# Shaping a nanobody against an EthD domain-containing protein

A glycine, the only amino acid without a side chain, sits in a helical stretch of our target, an EthD domain-containing protein from Sphingomonadaceae. Around it lie alanines, a glutamine, a proline and several charged residues. All structures and outcomes described here are computed predictions, and none has been measured.

Target sequence: MYKVMAFLARKPGISREEFRAYYEGQHAPLVGRLAPKMSAYRRNFLNFDEPFKRDDDQIGFDVVTEMEFEDRAACERWFNAFRDPAVFEQVAEDEKKFLDPTRVMVCAVEVEQSQ

Starting nanobody: QVQLQESGGGLVQPGGSLRLSCAASGSVDNINSMGWYRQPPGKQREWVATIDKDGYTAYADSVKGRFAISRDNAKNTVYLQMNDLKPEDTAVYYCNANDDDDESWGQGTQVTVSS

In silico complex, binder last:
């Protein structure tokens, strides 16, 4: 299993509710149509109203998106789909409608868990 | 498997109103969001509006303030109230539903705005 996480912030001027509805209703389905299937594609929208919030918290993201692949080769094939300009341009244009482009962080993660 | 049935399309004059309906049946318990897309003559299908399972909504900029999406959970039906219709709103309107695994689409209903 190979896992990548994306840390994304909403476009200035839209609410968290509008951001979530757009991501789930338009953007995530668009990605599913244009790129190979992932083993898991999870959008974890941050809930700032829960009791874990500290008074001085400065979280710069609205969602943590998990992308899971069978292996590294599957991940590479997924990202290689975006070498096609037609795929890349459609996804990039859609991101402009709901994301803040200055707050995009993507990295692979090493998962450790207790049994 | 989700089946979607649209209704309510027709011919209307500029400035008029229509209400579209989309009834969902089959495996409806896993629907994360429902929404509307439209395909204008000679153009690609474009997103119009989404309502998620918690009732949060998002709209394309071209329809904000004129269109309102709503849901009747008891009937598994989503509505699109279209007000102040313009000739550029002429399109085939498609209902869409997203679940954990797949997208589902209706057959489409024609909306024509003509003087």
């Amino acid at each position: 299993m190979y896992k990548v996480m994306a840390f994304l912030a909403r476009k200035p001027g839209i609410s968290r509710e509008e951001f979530r509805a757009y991501y789930e209703g338009q953007h995530a389905p668009l990605v599913g149509r244009l790129a190979p299937k992932m083993s898991a594609y999870r959008r974890n929208f941050l809930n700032f109203d829960e009791p874990f919030k500290r008074d001085d918290d400065q979280i710069g993201f609205d969602v943590v998106t998990e992308m899971e692949f069978e292996d590294r080769a599957a991940c590479e094939r997924w990202f290689n789909a975006f070498r096609d300009p037609a795929v890349f341009e459609q996804v990039a244009e859609d991101e402009k409608k709901f994301l803040d482009p200055t707050r995009v962080m993507v990295c692979a993660v090493e998962v450790e868990q207790s049994q | 498997q989700v089946q979607l049935q649209e209704s309510g399309g027709g011919l209307v004059q500029p400035g008029g109103s229509l209400r579209l309906s989309c009834a969902a049946s089959g495996s409806v318990d896993n629907i994360n969001s429902m929404g509307w897309y439209r395909q204008p003559p000679g153009k690609q299908r474009e997103w119009v509006a989404t309502i998620d399972k918690d009732g949060y909504t998002a709209y394309a900029d071209s329809v904000k303030g004129r269109f309102a999406i709503s849901r009747d959970n008891a009937k598994n039906t989503v509505y699109l109230q279209m007000n102040d219709l313009k000739p550029e709103d002429t399109a085939v309107y498609y209902c869409n539903a997203n679940d954990d695994d797949d997208e589902s689409w209706g057959q489409g209903t024609q909306v024509t705005v003509s003087s």

That glycine is the target's Gly25. Initially, the binder's framework Tyr37 hydrogen-bonds to its backbone and to neighbouring Gln26. CDR2 covers the target from Glu17 to Gly25, and CDR3 reaches target Pro29 and Arg33. Each step makes substitutions in the reference, the best design so far, and is compared with it.

## 1. D100F

The binder's Asp100, in CDR3, has no lasting contact with the target. With phenylalanine here, the design is expected to be a much weaker binder and is set aside. It has no reliable pose, so contacts cannot explain why.

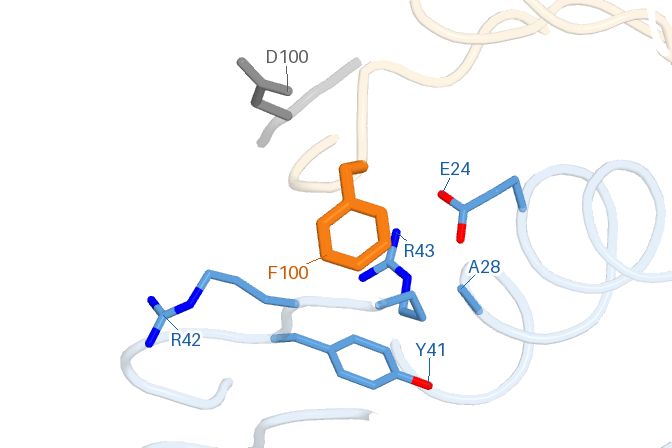
D100F is overlaid on the earlier pose, with the old side chain gray, the new one orange, and target Ala28, Tyr41 and Arg43 blue. Only one of the repeated predictions is pictured each time, with dashes for its possible hydrogen bonds; only those that persist from model to model count as bonds in the text.

## 2. D52T

Asp52 in CDR2 forms a salt bridge with target Arg20. The threonine variant is expected to be a stronger binder and becomes the reference. Thr52 rests against target Ala21, and the binder's Lys53 is no longer close to the like-charged Arg20. Nonpolar packing and reduced repulsion probably outweigh the lost bridge.

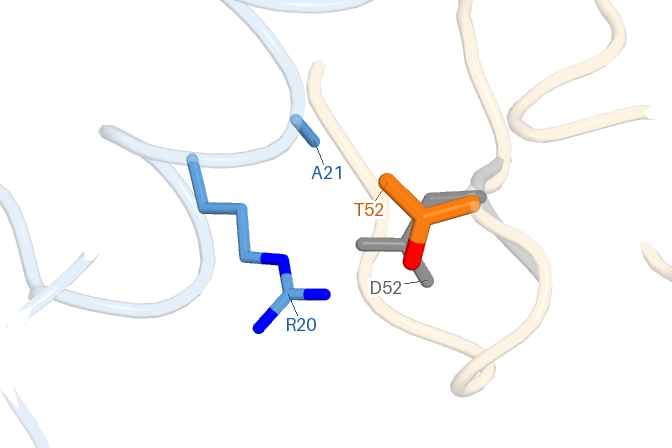
D52T is shown with target Arg20 and Ala21.

## 3. N32E

Asn32 in CDR1 makes no persistent target contact. Glutamate is expected to give a weaker binder, so the reference stands. The new residue finds no steady partner either, leaving the loss unexplained.

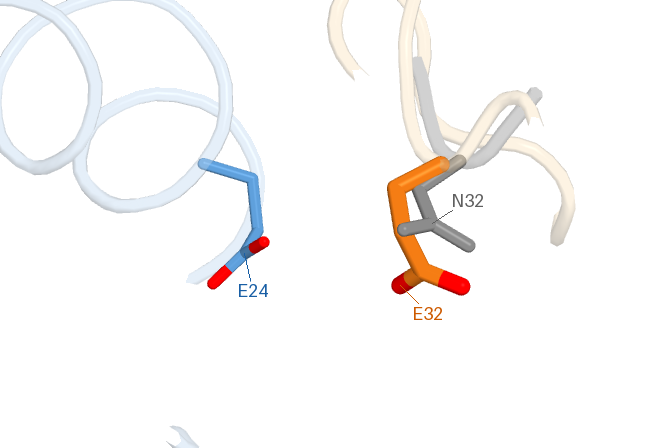
N32E is shown with target Glu24.

## 4. T57A+D99T+D100F

Thr57 in CDR2 grazes target Glu17, Glu18 and Ala21, while CDR3's Asp99 and Asp100 have no steady partners. This variant is expected to be a much weaker binder and is dropped.

Ala57 grazes the same residues, Thr99 stays unengaged, and Phe100 only brushes target Ala28, Pro29 and Arg43. Binder Thr50 gains a hydrogen bond to target Gln26, but contacts from other binder residues to target Tyr22, Gly25 and Pro29 disappear. Those losses may matter, although no single substitution can be blamed.

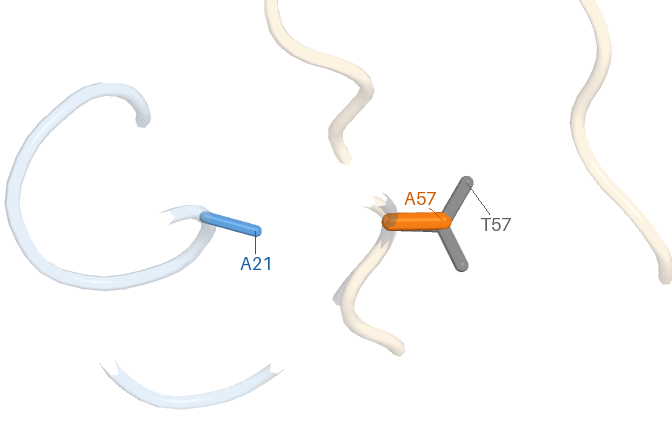
T57A is shown with target Ala21.

## 5. Y56H

Tyr56 in CDR2 lies against target Glu17 and Arg20. A weaker binder is expected with histidine, so tyrosine stays. His56 keeps only the Glu17 contact, perhaps because its smaller ring covers less of the helix.

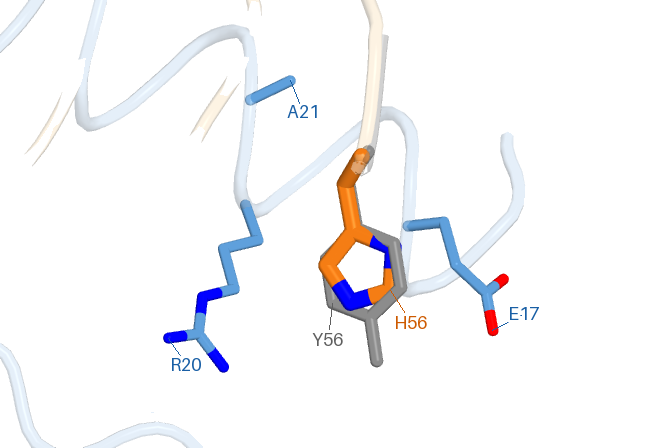
Y56H is shown with target Glu17, Arg20 and Ala21.

## 6. D54E+Y56Q+T57P

In CDR2, Asp54 pairs with target Arg20, Tyr56 lies on target Glu17 and Arg20, and Thr57 skims the same helix. Replacing them together is expected to give a much weaker binder, and the reference is unchanged. No dependable pose emerges. Proline may distort the backbone, but its effect cannot be separated from the others.

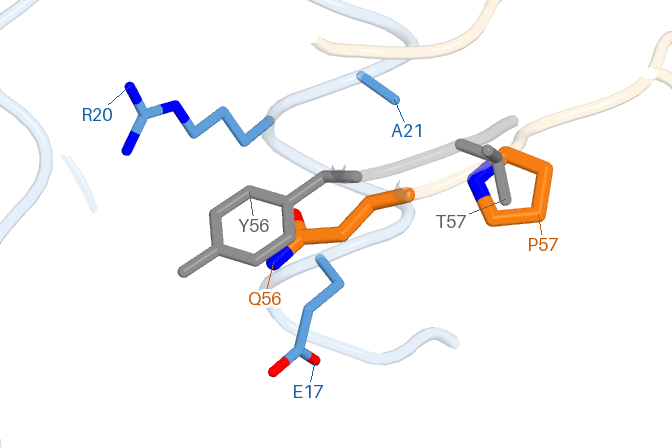
Y56Q and T57P are shown with target Glu17, Arg20 and Ala21.

## 7. S33D+T50S+N98S

Thr50 in CDR2 packs against target Gly25. CDR1's Ser33 and CDR3's Asn98 lightly touch target Glu24 and Gly25, with Asn98 also brushing target Pro29. The combination is expected to be a much weaker binder and is discarded. Its pose is uncertain, so repulsion between the new aspartate and Glu24 is only one possible cause.

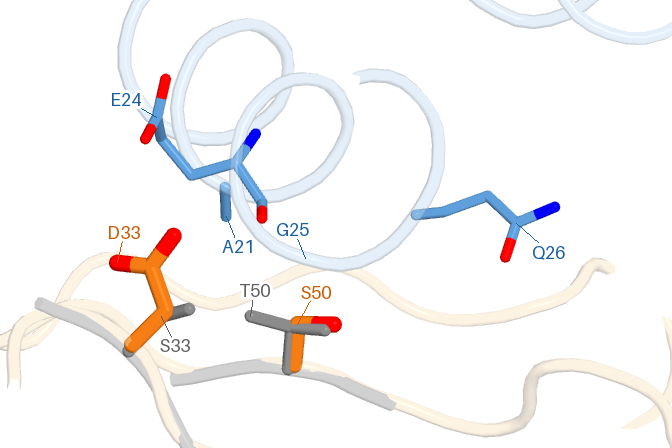
T50S and S33D are overlaid on the earlier pose with target Glu24, Gly25 and Gln26.

## 8. N32E+T57A+D100F

The binder's Asn32 and Asp100 lack steady contacts, and its Thr57 skims target Glu17, Glu18 and Ala21. This design is expected to be a stronger binder, and all three substitutions enter the reference.

The pose shifts. Glu32 meets target Pro29, Phe100 settles against target Ala28, Pro29 and Tyr41, and Ala57 remains peripheral. Binder Ser33 packs against target Gly25 and hydrogen-bonds to its backbone, while binder Thr50 bonds to target Gln26. In exchange, the binder's Tyr37 loses its bond to Gly25, its Trp47 leaves Gln26, and its Asp54 loses the bridge to target Arg20.

The shift plausibly lets the aromatic ring reach a nonpolar patch that suits it. Since N32E and D100F were each unfavourable earlier, the benefit appears to depend on the combination.

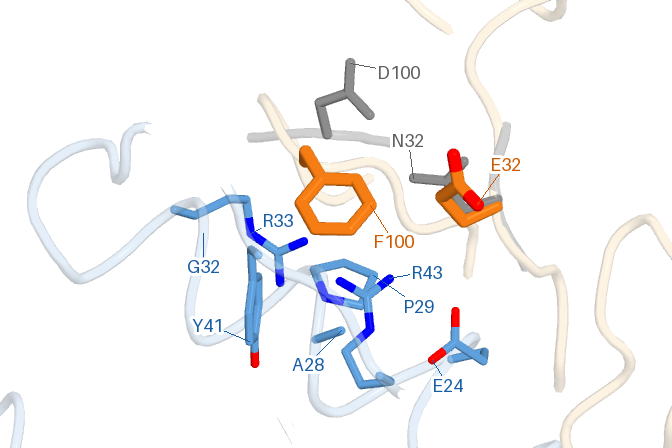
D100F and N32E are shown with target Ala28, Pro29 and Tyr41, the old binder overlaid on the new pose.

## 9. S33G

Ser33 in CDR1 now presses on target Gly25 and hydrogen-bonds to its backbone. With glycine, the design is expected to be a stronger binder and becomes the reference. Gly33 makes only faint contact with Gly25, and binder Glu32 comes near the like-charged target Glu24. Neither change looks helpful, but removing the side chain may let the loop sit more comfortably against the helix.

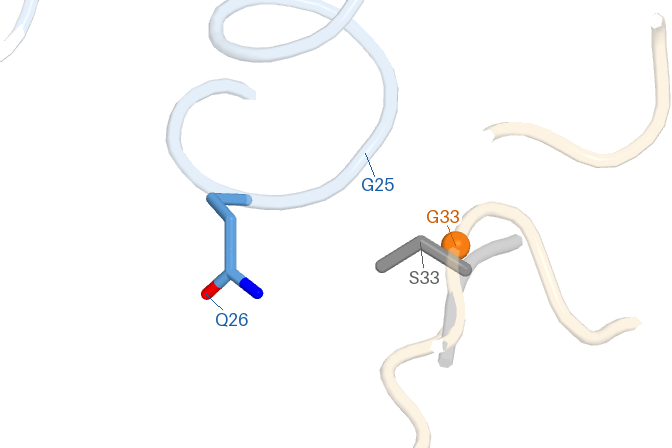
S33G is shown with target Gly25 and Gln26.

## 10. E32Y+A58K+F100M

Binder Glu32 touches target Pro29 near Glu24, and CDR2's Ala58 touches target Glu18. Binder Phe100 covers target Ala28, Pro29 and Tyr41, with a backbone hydrogen bond to target Lys37. A much weaker binder is expected from these substitutions, and none is kept.

The nanobody adopts a different pose: Tyr32 meets target Glu76, Phe79 and Asn80, Lys58 pairs with target Asp84, and Met100 touches Phe79. This suggests that the original site no longer fits.

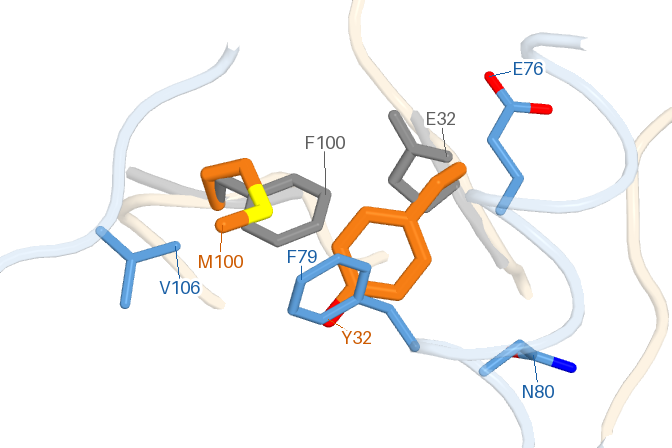
F100M and E32Y are shown with target Glu76, Phe79 and Asn80, the old binder overlaid on the new pose.

## 11. D102E

Asp102 in CDR3 only grazes target Arg33. The variant is expected to be a comparable binder, so the reference stays. Glu102 grazes Arg33 too, and its extra length apparently adds little.

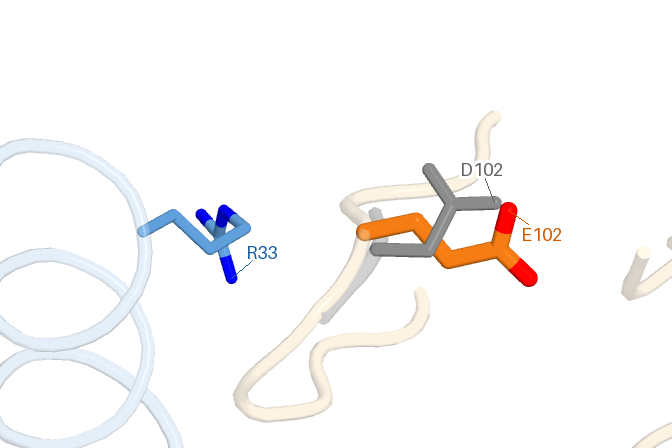
D102E is shown with target Arg33.

## 12. T50S

Thr50 in CDR2 sits against target Gly25 and Gln26 and hydrogen-bonds to the latter. Serine is expected to make a weaker binder and is not adopted. Ser50 still touches Gln26 but loses the hydrogen bond and the Gly25 contact. Threonine's methyl group probably fills space over the glycine and helps orient the hydroxyl.

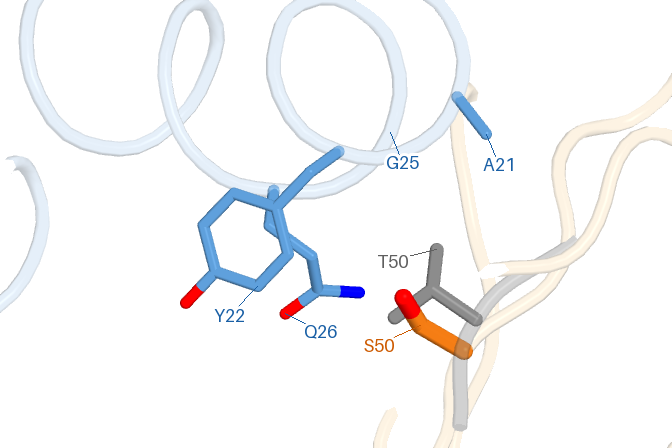
T50S is shown with target Tyr22, Gly25 and Gln26.

## 13. T52V

Thr52 in CDR2 rests on target Ala21. Predicted binding is about the same with valine, so threonine remains. Val52 touches target Ala21 and Glu24, and binder Asp54 regains its bridge to target Arg20. A small branched shape seems to matter more here than a hydroxyl.

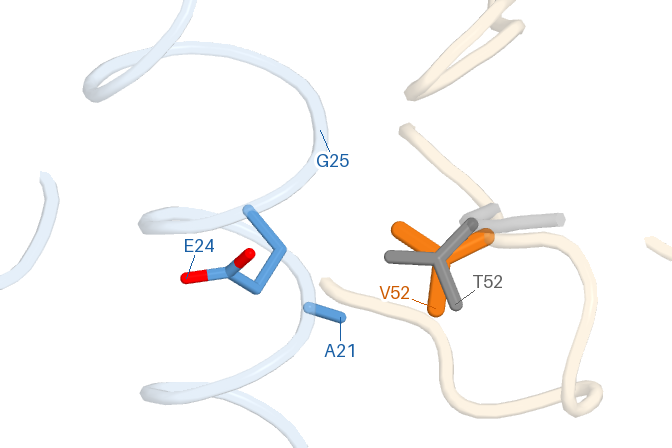
T52V is shown with target Ala21, Glu24 and Gly25.

## 14. D99T

Asp99 in CDR3 makes a backbone hydrogen bond to target Arg33. The variant is expected to be neither a stronger nor a weaker binder and is not carried forward. Thr99 preserves the bond, which presumably does not need the acidic side chain.

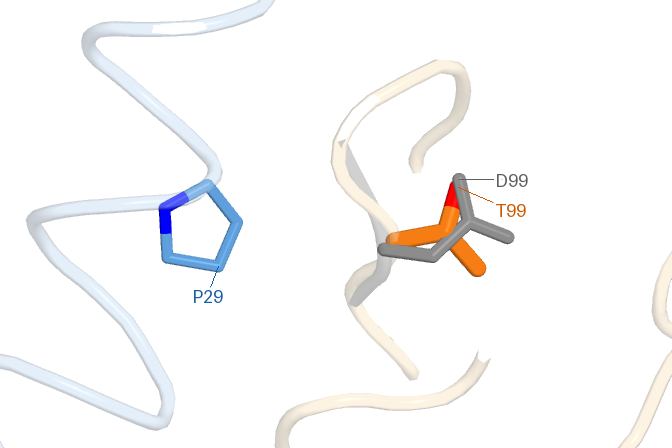
D99T is shown with target Pro29.

## 15. G33N

Gly33 in CDR1 lightly touches target Gly25. Asparagine is expected to produce a much weaker binder, so glycine stays. No trustworthy pose is found, but crowding would fit both this result and the preference for glycine over serine.

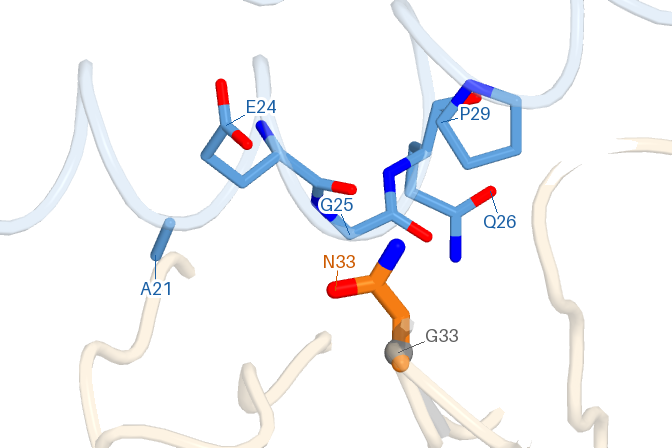
G33N is overlaid on the earlier pose with target Glu24, Gly25 and Gln26.

## 16. F100L

Phe100 in CDR3 covers target Ala28, Pro29 and Tyr41 and has a backbone hydrogen bond to target Lys37. The leucine variant is expected to be a weaker binder and is set aside. Leu100 merely brushes target Ala28, Pro29, Gly32 and Arg33, and binder Asn98 loses its hydrogen bond to target Gln26. The patch appears to suit a broad, flat ring better than a branched chain.

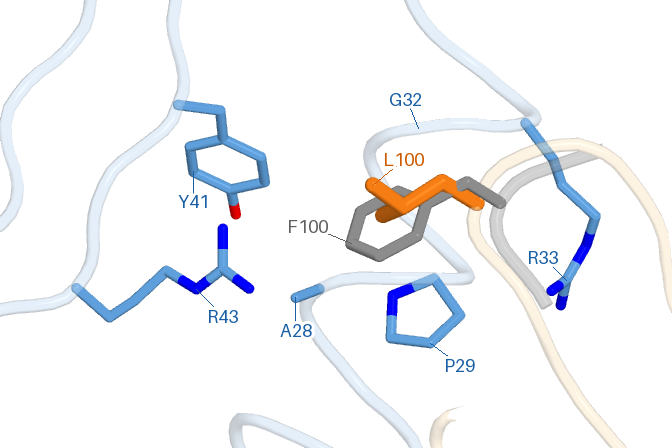
F100L is shown with target Ala28, Pro29, Gly32, Arg33 and Tyr41.

## 17. Y56K

Tyr56 in CDR2 now contacts target Glu17, Arg20 and Ala21. A binder of similar strength is expected with lysine, and the reference holds. Lys56 keeps only Glu17, as histidine did, so lost packing alone cannot explain step 5. Lysine's charge may compensate near the glutamate, though the reference has also changed.

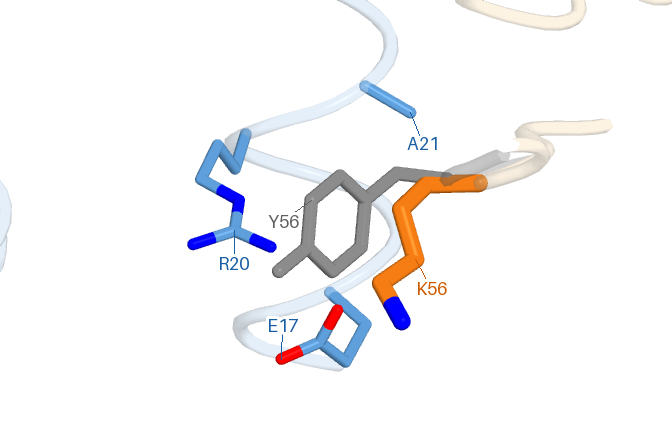
Y56K is shown with target Glu17, Arg20 and Ala21.

## 18. D99W

CDR3's Asp99 holds target Arg33 through a backbone hydrogen bond. With tryptophan, the design is expected to be a much weaker binder and is dropped. Trp99 loses that bond and hardly reaches target Pro29. The binder's Glu32 and Phe100 both leave Pro29, its Phe100 and Asp101 meet target Gly32, and its Asn98 loses the bond to target Gln26. The bulky ring probably displaces the loop.

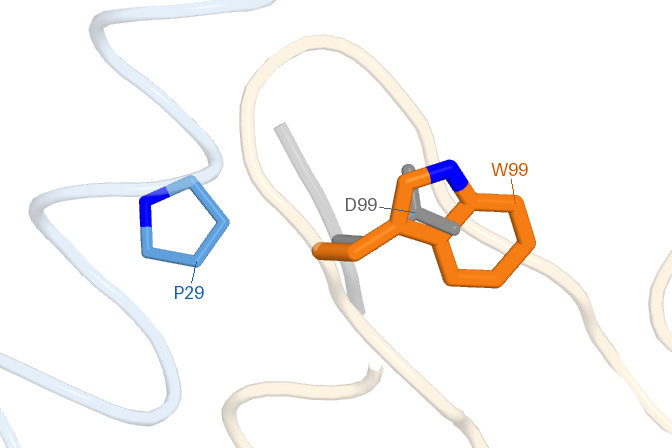
D99W is shown with target Pro29.

## 19. D101E

Asp101 in CDR3 forms a salt bridge with target Lys37. Glutamate is expected to give an essentially equal binder, leaving the reference in place. Glu101 only skims target Arg33 and Lys37, suggesting that the bridge contributes little.

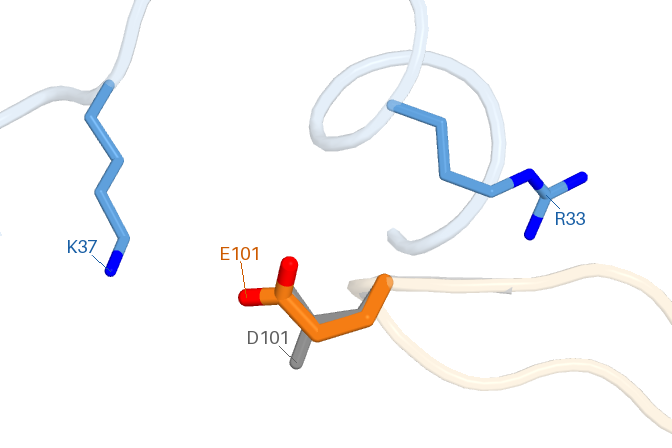
D101E is shown with target Arg33 and Lys37.

## What the target wants

The best design is the one from step 9, carrying N32E+S33G+D52T+T57A+D100F. It is expected to be a much stronger binder than the starting nanobody.

Final sequence: QVQLQESGGGLVQPGGSLRLSCAASGSVDNIEGMGWYRQPPGKQREWVATITKDGYAAYADSVKGRFAISRDNAKNTVYLQMNDLKPEDTAVYYCNANDFDDESWGQGTQVTVSS

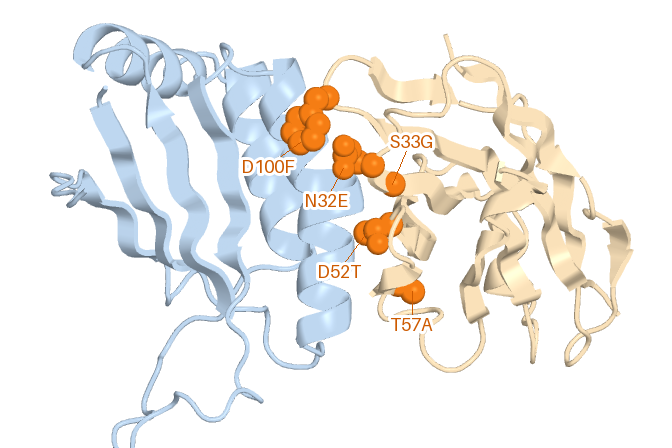
The final complex shows the target in pale blue and the binder in pale orange, with side chains that differ from the start as orange spheres.

The predictions favour a close fit around target Gly25 and Gln26, with glycine at binder position 33 and threonine at 50, supported by hydrogen bonds from the binder's Tyr37 and Asn98. They favour threonine or valine at 52 over target Ala21. Phenylalanine at 100 suits the target's Ala28, Pro29 and Tyr41, although its benefit appears only alongside N32E+T57A.

Around this centre, binder Trp47 rests on target Tyr22, and the binder's Asp61, Lys64 and Glu103 pair with target Lys11, Glu18 and Arg33 respectively. No step substitutes these residues. The binder tolerates lysine at 56, threonine at 99 and glutamate at 101 or 102 without predicted gain. The predictions argue against larger side chains at 33, serine at 50, histidine at 56, tryptophan at 99 and leucine at 100.